Designing a minibinder against a DUF1844 domain

The binder covered a long, mostly helical surface of a DUF1844 domain-containing protein from an Actinomycetota bacterium. Nonpolar side chains ran along this surface, with charged ones, mainly acidic, scattered among them. Every structure and binding outcome here was predicted by computation, and none was measured.

Target sequence: MNMPNNSTTPQESEIDISEAAEALAETRQRLAEIPAEIVVVNHVMGLYELAAIHLSAQPPRLFEAALAIDAVACLVEGLEGRLGDEEATLKLALDNIRIAFVQIKDAMLKEEEETA

Starting binder: MDEFEKLARYMFKRYGKQFKEIYELVMKAAAALLRYIERNGVFNEEVKEILKEIIQLARFLKSMLDLYERVEEEEEERERERERRRRR

The two are predicted to dock like this:
């Protein structure tokens, strides 16, 4: 009588599930050791990138870009003094993408007038 | 180099390895959970809870790592361009 190939002892099963739980606990511990401002800055950078993606589209997606830009602005301005050393760089980046938005919007409006 | 690229390169240099190592812990948890499922053929509430946490942490970390990977790829391309210009 042969044992099934995928049978296992209760101790082996407990080791696998315990290993998964321990790795997740360590994951959570190491994330908690990272200052929250670092993670928040990363999320702001992701929203900035979303705005740039929409502005770079052909044709540019102005309403989508505007939403992403406004989200960055809300976070940078709403969290002023709390984003650490990189706050100044984020403010400059926000200014720059706002300028890019206006330039692209103006270019698109001029093209519409010429084809109207 | 614009201000966003400066920030992304700084964050990658300082924190990229740390986030990659943490992501590897999530993948270790996933591997252990898969072994448990294969050996037991069971998808009970404990497995479901662990899987939910794995998915949540993986999604959280992956969004940050994707940004860092784009920065790394752009830097490698710039290095290849600099090498080509130096050889002329």
């Amino acid at each position: 009588m042969n044992m099934p190939n995928n049978s296992t002892t209760p101790q082996e099963s407990e080791i696998d599930i315990s290993e998964a739980a321990e790795a997740l606990a360590e994951t959570r511990q190491r994330l908690a050791e990272i200052p929250a401002e670092i993670v928040v800055v990363n999320h702001v950078m992701g929203l900035y990138e979303l705005a740039a993606i929409h502005l770079s589209a052909q044709p540019p997606r102005l309403f989508e870009a505007a939403l992403a830009i406004d989200a960055v602005a809300c976070l940078v301005e709403g969290l002023e003094g709390r984003l650490g050393d990189e706050e100044a760089t984020l403010k400059l980046a926000l200014d720059n993408i706002r300028i890019a938005f206006v330039q692209i919007k103006d270019a698109m409006l001029k093209e519409e007038e010429e084809t109207a | 180099m614009d201000e966003f690229e400066k920030l992304a390169r700084y964050m990658f240099k300082r924190y990229g390895k740390q986030f990659k190592e943490i992501y590897e812990l999530v993948m270790k948890a996933a591997a252990a959970l898969l072994r448990y499922i294969e050996r037991n053929g069971v998808f009970n509430e404990e497995v479901k809870e662990i899987l939910k946490e794995i998915i949540q942490l993986a999604r959280f970390l992956k969004s940050m790592l994707d940004l860092y990977e784009r920065v790394e790829e752009e830097e490698e391309e710039r290095e290849r361009e600099r090498e080509r210009r130096r050889r002329r």

The 88-residue binder lay against the target with two helices, and its starting sequence served as the first lead. Each variant made two swaps in the current lead, so neither could be judged alone.

1. Isoleucine 22 to tyrosine with alanine 29 to methionine, both in helix 1, had a strongly negative effect on predicted binding. Ile22 had rested against target Thr27, Arg30 and Leu31, and Ala29 against target Ala20 and Leu24. The variant could not be placed reliably on the target, perhaps because the larger side chains did not fit.

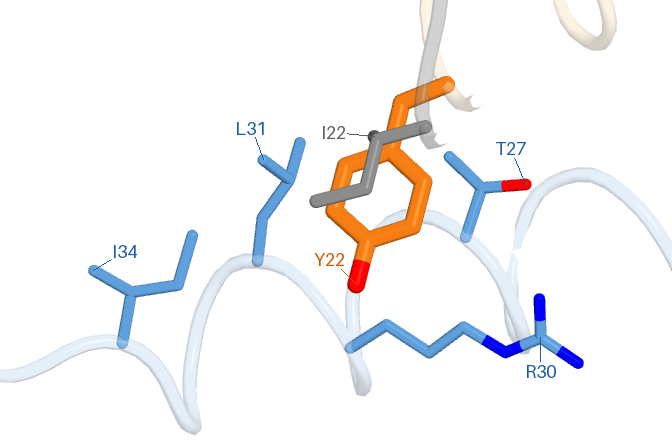
Isoleucine 22 to tyrosine beside target Thr27, Arg30, Leu31 and Ile34, with the old side chain gray, the new one orange and target residues blue. Only one of the repeated predictions is pictured each time, with dashes for its possible hydrogen bonds; a bond that most other predictions lack is treated as absent in the text.

2. Glutamate 3 to alanine with leucine 25 to proline was predicted to reduce affinity sharply. Ala3 still met target Leu92 and Ala93, but Pro25 lost the leucine's contact with target Glu26, and the binder's salt bridge to target Arg30 disappeared. A proline in mid-helix lacks a backbone hydrogen bond donor and may have distorted helix 1.

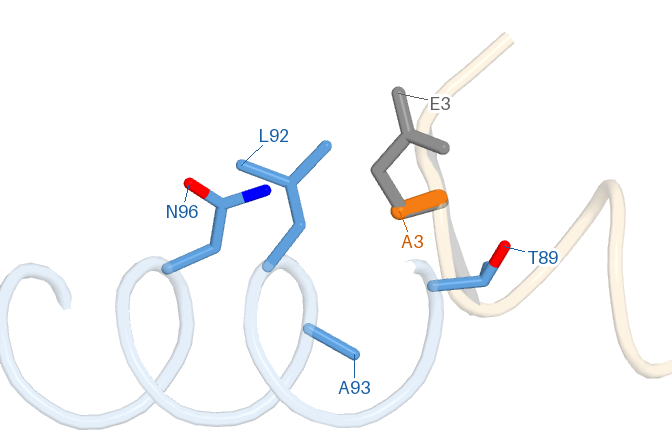
Glutamate 3 to alanine near target Thr89, Leu92, Ala93 and Asn96.

3. Methionine 11 to glutamine with glutamate 74 to arginine was flagged as probably tighter than the current lead. In helix 1, Gln11 kept the methionine's contact with target Ile38 and traded target Met45 for Val41. In helix 2, Arg74 grazed target Glu49, where the glutamate had made no lasting contact. Reversing the charge near that acid may have helped. This variant became the current lead.

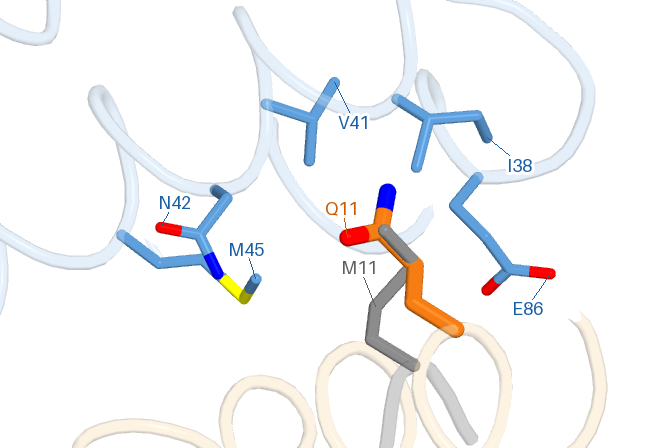
Methionine 11 to glutamine among target Ile38, Val41, Asn42, Met45 and Glu86.

4. The predicted effect of tyrosine 15 to isoleucine with leucine 57 to phenylalanine was a large reduction in binding. Ile15 in helix 1 kept target Ile38 but lost Pro35. Phe57 in helix 2 spread from target Thr27 onto Leu24, Arg28 and Leu31, while the binder's distant Glu3 lost its contacts. The ring may have wedged the partners apart.

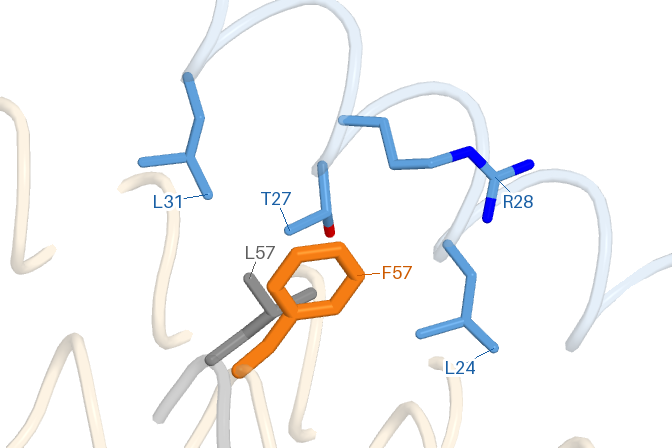
Leucine 57 to phenylalanine beside target Leu24, Thr27, Arg28 and Leu31.

5. Glutamate 3 to proline with methionine 64 to isoleucine was predicted to enhance affinity. Pro3 kept the contacts with target Leu92 and Ala93; proline suits a helix's first turn and brings no charge to that nonpolar patch. Ile64 in helix 2 retained target Val39 and a backbone hydrogen bond with target Asn42, but lost target His43. The contacts alone did not explain the gain. This variant became the current lead, carrying the earlier swaps with it.

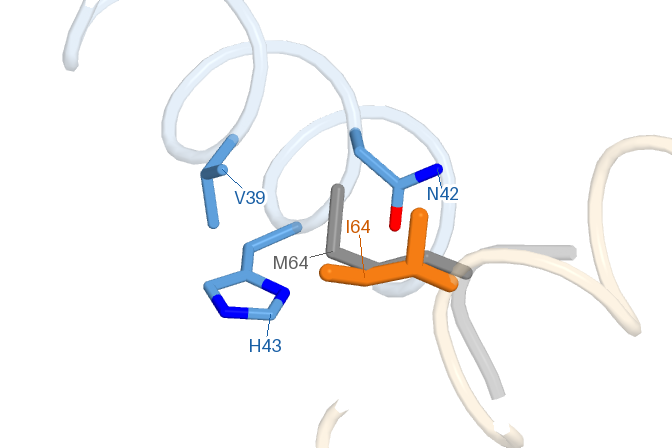
Methionine 64 to isoleucine beside target Val39, Asn42 and His43.

6. Tyrosine 10 to arginine with phenylalanine 60 to serine came out as probably looser than the current lead. Where the tyrosine had leaned on target Glu86, Arg10 formed a salt bridge, adding a hydrogen bond to target Thr89. However, Ser60 in helix 2 lost the ring's contacts with target Leu31 and Val39. The lost nonpolar packing plausibly outweighed the polar gains.

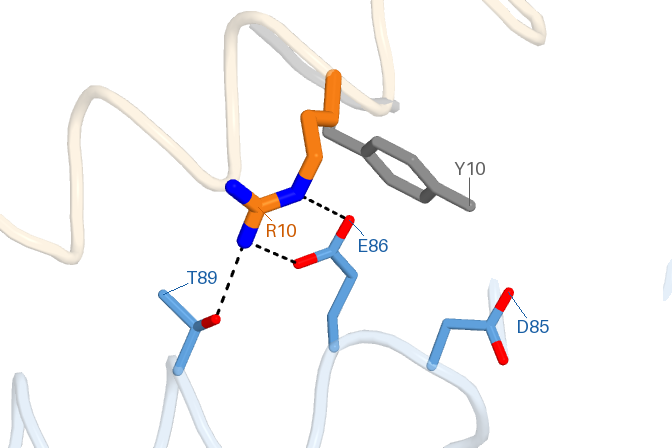
Tyrosine 10 to arginine near target Asp85, Glu86 and Thr89.

7. The effect of methionine 1 to proline with isoleucine 22 to leucine on predicted binding was about neutral, and the lead stayed. Position 1, ahead of helix 1, made no lasting target contact either way. Leu22, the same size as isoleucine, met the same target residues: Thr27, Arg30 and Leu31.

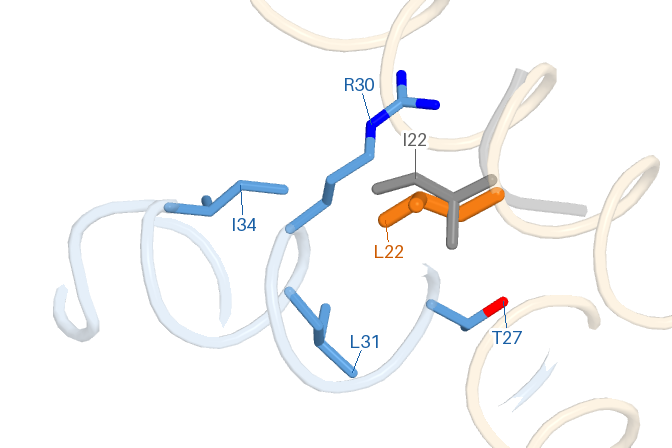
Isoleucine 22 to leucine beside target Thr27, Arg30, Leu31 and Ile34.

8. Glutamine 11 to tyrosine with lysine 28 to tyrosine was predicted to roughly preserve affinity. In the current lead, Gln11 hydrogen-bonded to target Glu86 and the backbone of target Ile38. Tyr11 instead lay against both residues and target Val41, so packing may have compensated for the lost bonds. Farther along helix 1, Tyr28 touched target Glu19 as the lysine had. Neither swap was kept.

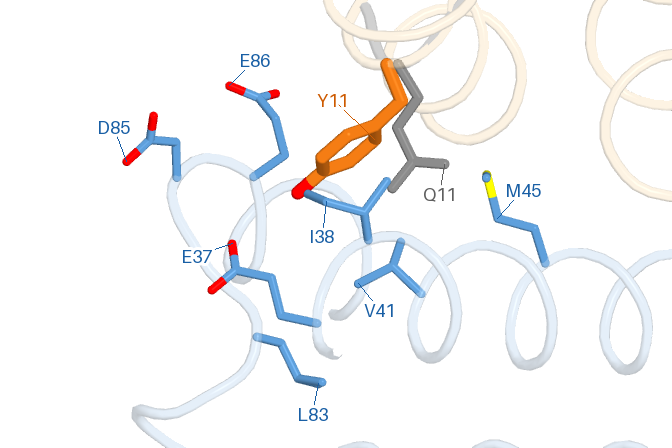
Glutamine 11 to tyrosine among target Ile38, Val41, Met45, Asp85 and Glu86.

9. Lysine 20 to glutamate with isoleucine 22 to leucine was flagged as probably indistinguishable from the current lead, which was retained. Position 20 in helix 1 had no stable target contact with either charge, and Leu22 again reproduced the isoleucine's contacts. Both changes appeared tolerable.

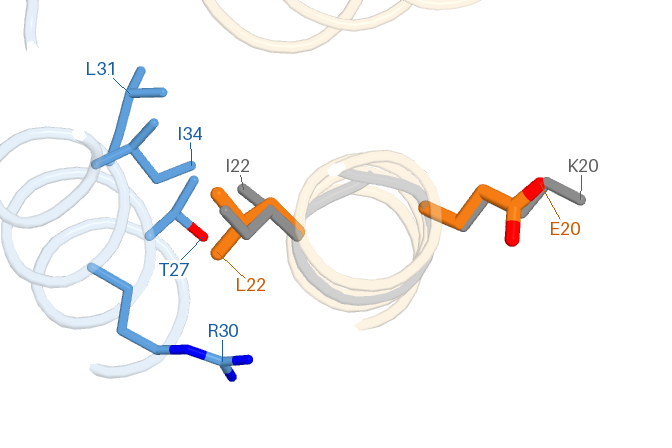
Isoleucine 22 to leucine and lysine 20 to glutamate, shown with target Thr27, Arg30, Leu31 and Ile34.

10. For phenylalanine 4 to tyrosine with arginine 70 to leucine, the predicted effect was a reduction in binding. Tyr4 stayed against target Met45 and Tyr48, adding hydrogen bonds to target Glu49 and the Met45 backbone. Leu70 in helix 2 only brushed Glu49, with which the arginine had formed a salt bridge. Losing that charge pair was a plausible cause.

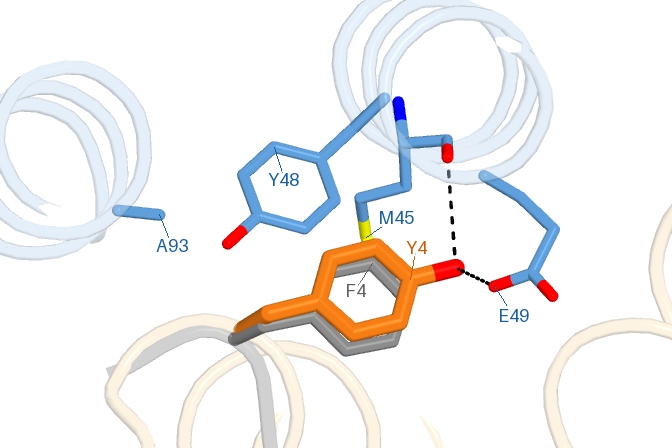
Phenylalanine 4 to tyrosine among target Met45, Tyr48, Glu49 and Ala93.

11. Phenylalanine 19 to tyrosine with alanine 29 to valine was predicted to reduce affinity greatly. Phe19 in helix 1 had nestled among target Ile34, Ile38 and Val39; Tyr19 kept only Ile34 and hydrogen-bonded to target Asn42. Val29 kept target Ala20 but exchanged Leu24 for Ile15 and Ala23. A hydroxyl in a nonpolar cluster and extra bulk at a close approach could each have disturbed the fit.

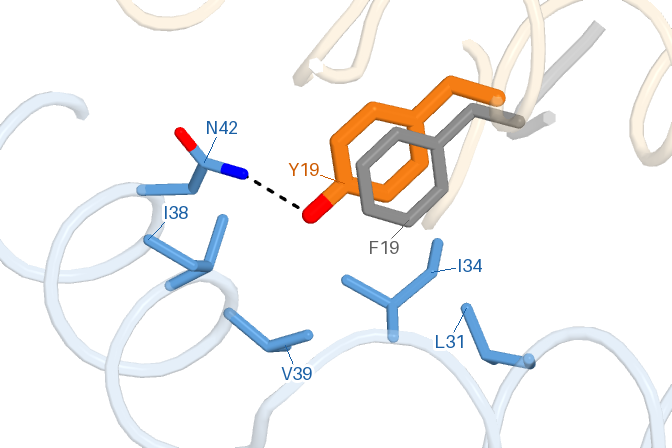
Phenylalanine 19 to tyrosine among target Leu31, Ile34, Ile38, Val39 and Asn42.

12. Alanine 8 to aspartate with isoleucine 64 to leucine was flagged as probably much looser than the current lead. Asp8 lost the alanine's faint contact with target Met45, and Leu64 kept target Asn42 but lost Val39. Contacts at the start of helix 1 also shifted, perhaps because a charge was poorly accommodated beside the nonpolar Met45.

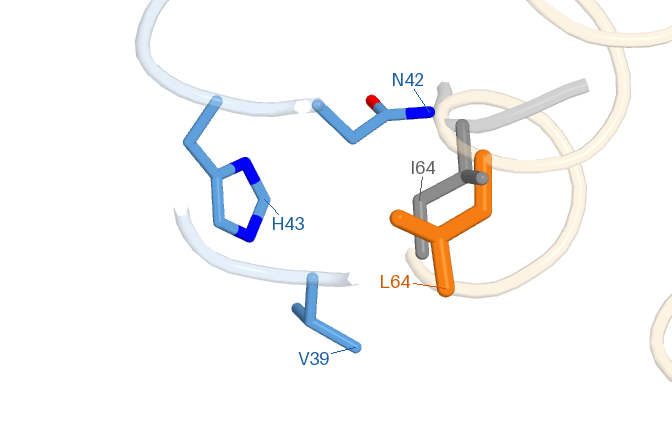
Isoleucine 64 to leucine beside target Val39, Asn42 and His43.

13. The effect of phenylalanine 19 to asparagine with alanine 29 to leucine on predicted binding was a steep reduction. No dependable arrangement of the complex emerged. Asparagine removed the ring from the target's Ile34, Ile38 and Val39 cluster, and leucine added bulk facing target Ala20 and Leu24. Either might have been responsible.

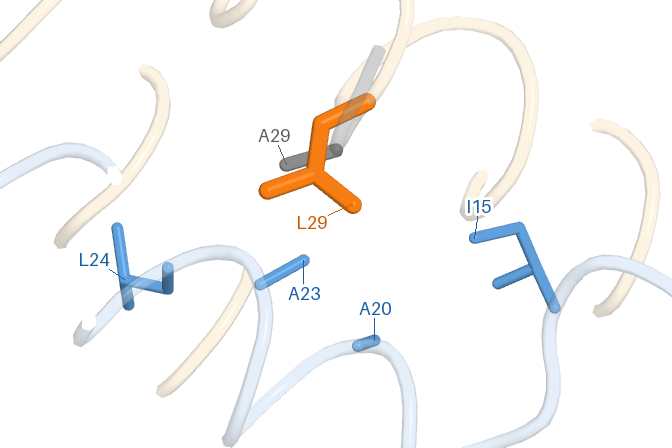
Alanine 29 to leucine near target Ile15, Ala20, Ala23 and Leu24.

14. Proline 3 to glycine with tyrosine 15 to phenylalanine was predicted to reduce affinity. Gly3 lost target Leu92 and Ala93 and scarcely reached target Thr89. Phe15 kept the tyrosine's contacts with target Ile34, Pro35 and Ile38. Glycine's flexibility and missing side chain offered the readier explanation, although the lost hydroxyl could also have mattered.

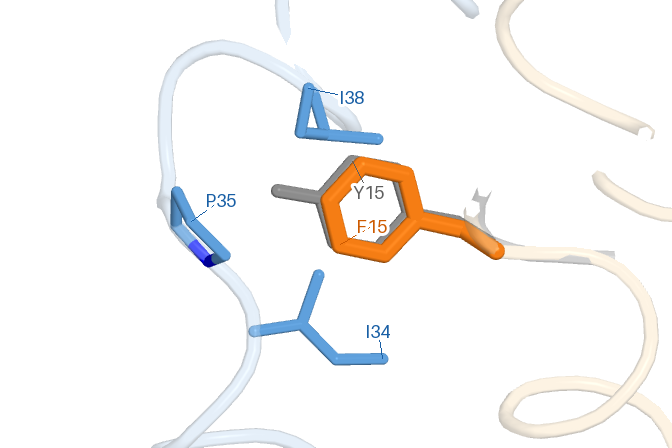
Tyrosine 15 to phenylalanine beside target Ile34, Pro35 and Ile38.

15. Phenylalanine 4 to leucine with alanine 29 to tyrosine came out as probably looser than the current lead. Leu4 kept target Met45 and Tyr48 but traded Glu49 for Ala93. Tyr29 left target Ala20 and Leu24 for Ile15 and Ala23, again suggesting too little room where the alanine had sat.

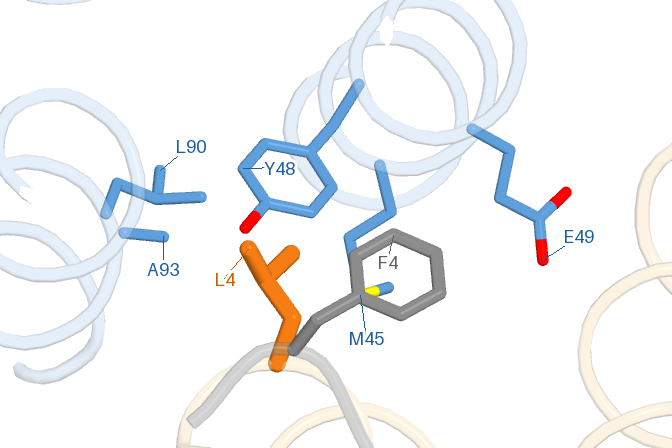
Phenylalanine 4 to leucine among target Met45, Tyr48, Glu49, Leu90 and Ala93.

16. The predicted effect of leucine 33 to serine with glutamate 53 to phenylalanine was weaker binding. Leu33 in helix 1 had lightly touched target Ile17 and Ala20, and Ser33 grazed only Ala20. Phe53 in helix 2 lay against target Leu24 and Arg28 but could not replace the glutamate's salt bridge to Arg28, which may have been the greater loss.

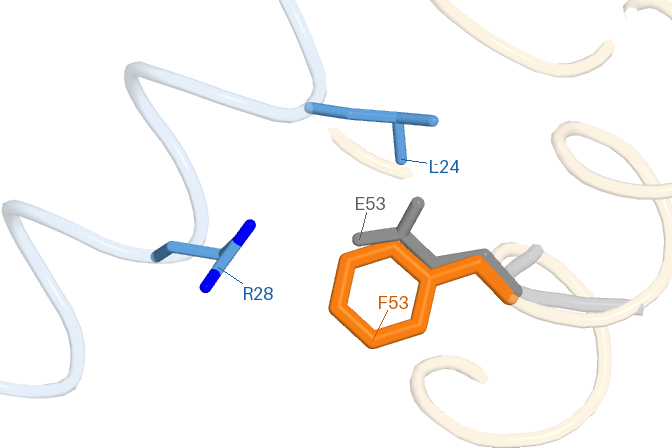
Glutamate 53 to phenylalanine beside target Leu24 and Arg28.

17. Proline 3 to glycine with leucine 25 to phenylalanine was predicted to lower affinity. Phe25 kept target Glu26 and added Arg30, but Gly3 again let go of target Leu92 and Ala93. The binder's Arg14 also lost its salt bridge to target Asp85, as in the earlier glycine variant, consistent with a loosened start to helix 1.

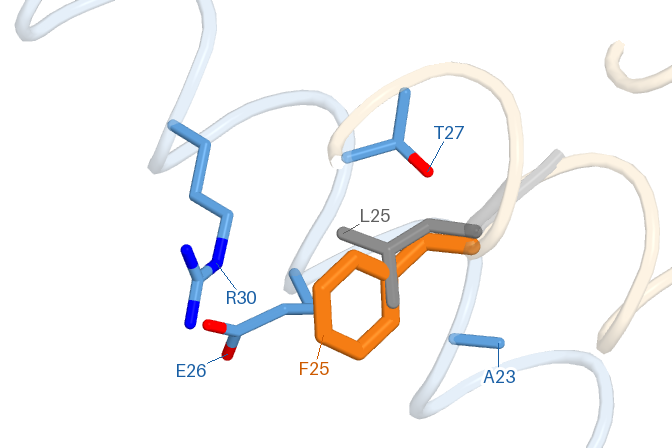
Leucine 25 to phenylalanine near target Ala23, Glu26, Thr27 and Arg30.

18. Tyrosine 15 to phenylalanine with leucine 25 to histidine was flagged as probably looser than the current lead. Phe15 retained the tyrosine's partners, and His25 hydrogen-bonded to target Glu26 and Arg30, where leucine had simply touched Glu26. The binder's Lys28 lost target Glu19, but the contacts gave no clear explanation.

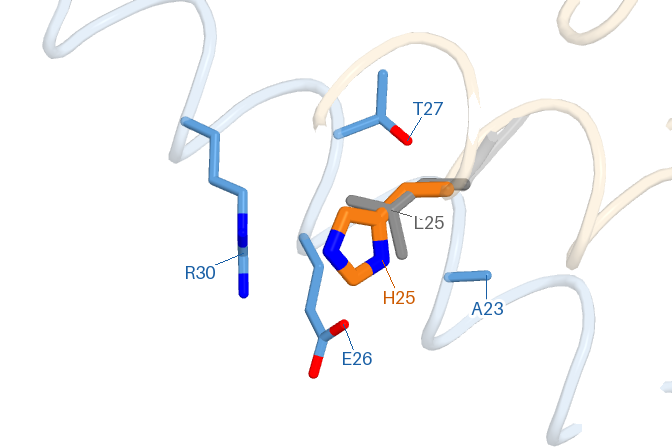
Leucine 25 to histidine near target Ala23, Glu26, Thr27 and Arg30.

The best design overall was variant 5, which carried glutamate 3 to proline, methionine 11 to glutamine, methionine 64 to isoleucine and glutamate 74 to arginine. Its interface was modelled with confidence, and it was predicted to bind far better than the start.

Final binder: MDPFEKLARYQFKRYGKQFKEIYELVMKAAAALLRYIERNGVFNEEVKEILKEIIQLARFLKSILDLYERVEEREEERERERERRRRR

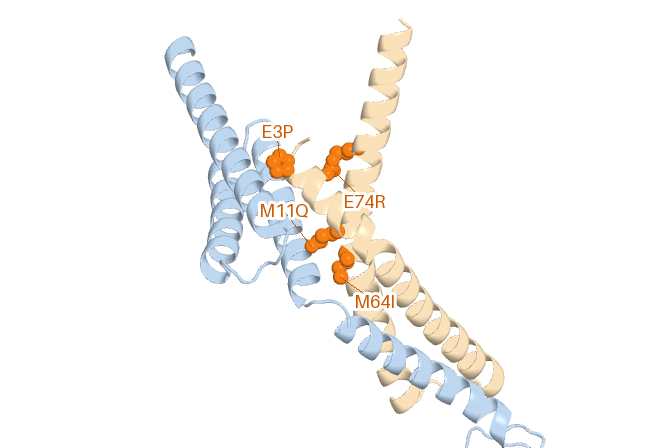
The whole final complex, with the target pale blue, the binder pale orange and the side chains that differ from the start as orange spheres.

The predictions favored nonpolar binder side chains over the target's nonpolar patches: Pro3 on Leu92 and Ala93, Phe4 and Leu7 around Met45, Tyr15 and Phe19 on Ile34 and Ile38, and Phe60 and Ile64 on Val39. Size appeared to matter along the target helix from Ala20 to Leu31, where the favored binder residues were isoleucine or leucine at 22, leucine at 25 and 57, and a small alanine at 29. Binder position 11 accepted either a hydrogen-bonding glutamine or a closely packed tyrosine.

Around this packing, the predictions favored complementary charges. Binder arginines 14, 35, 39, 70 and 74 met the target's acids, while binder Glu21 and Glu53 paired with target Arg30 and Arg28. With the caveat that swaps came in pairs, the predictions argued against enlarging binder position 29, glycine at 3, aspartate at 8, proline in mid-helix, polar replacements for Phe19 or Phe60, and giving up the salt bridges at 53 and 70.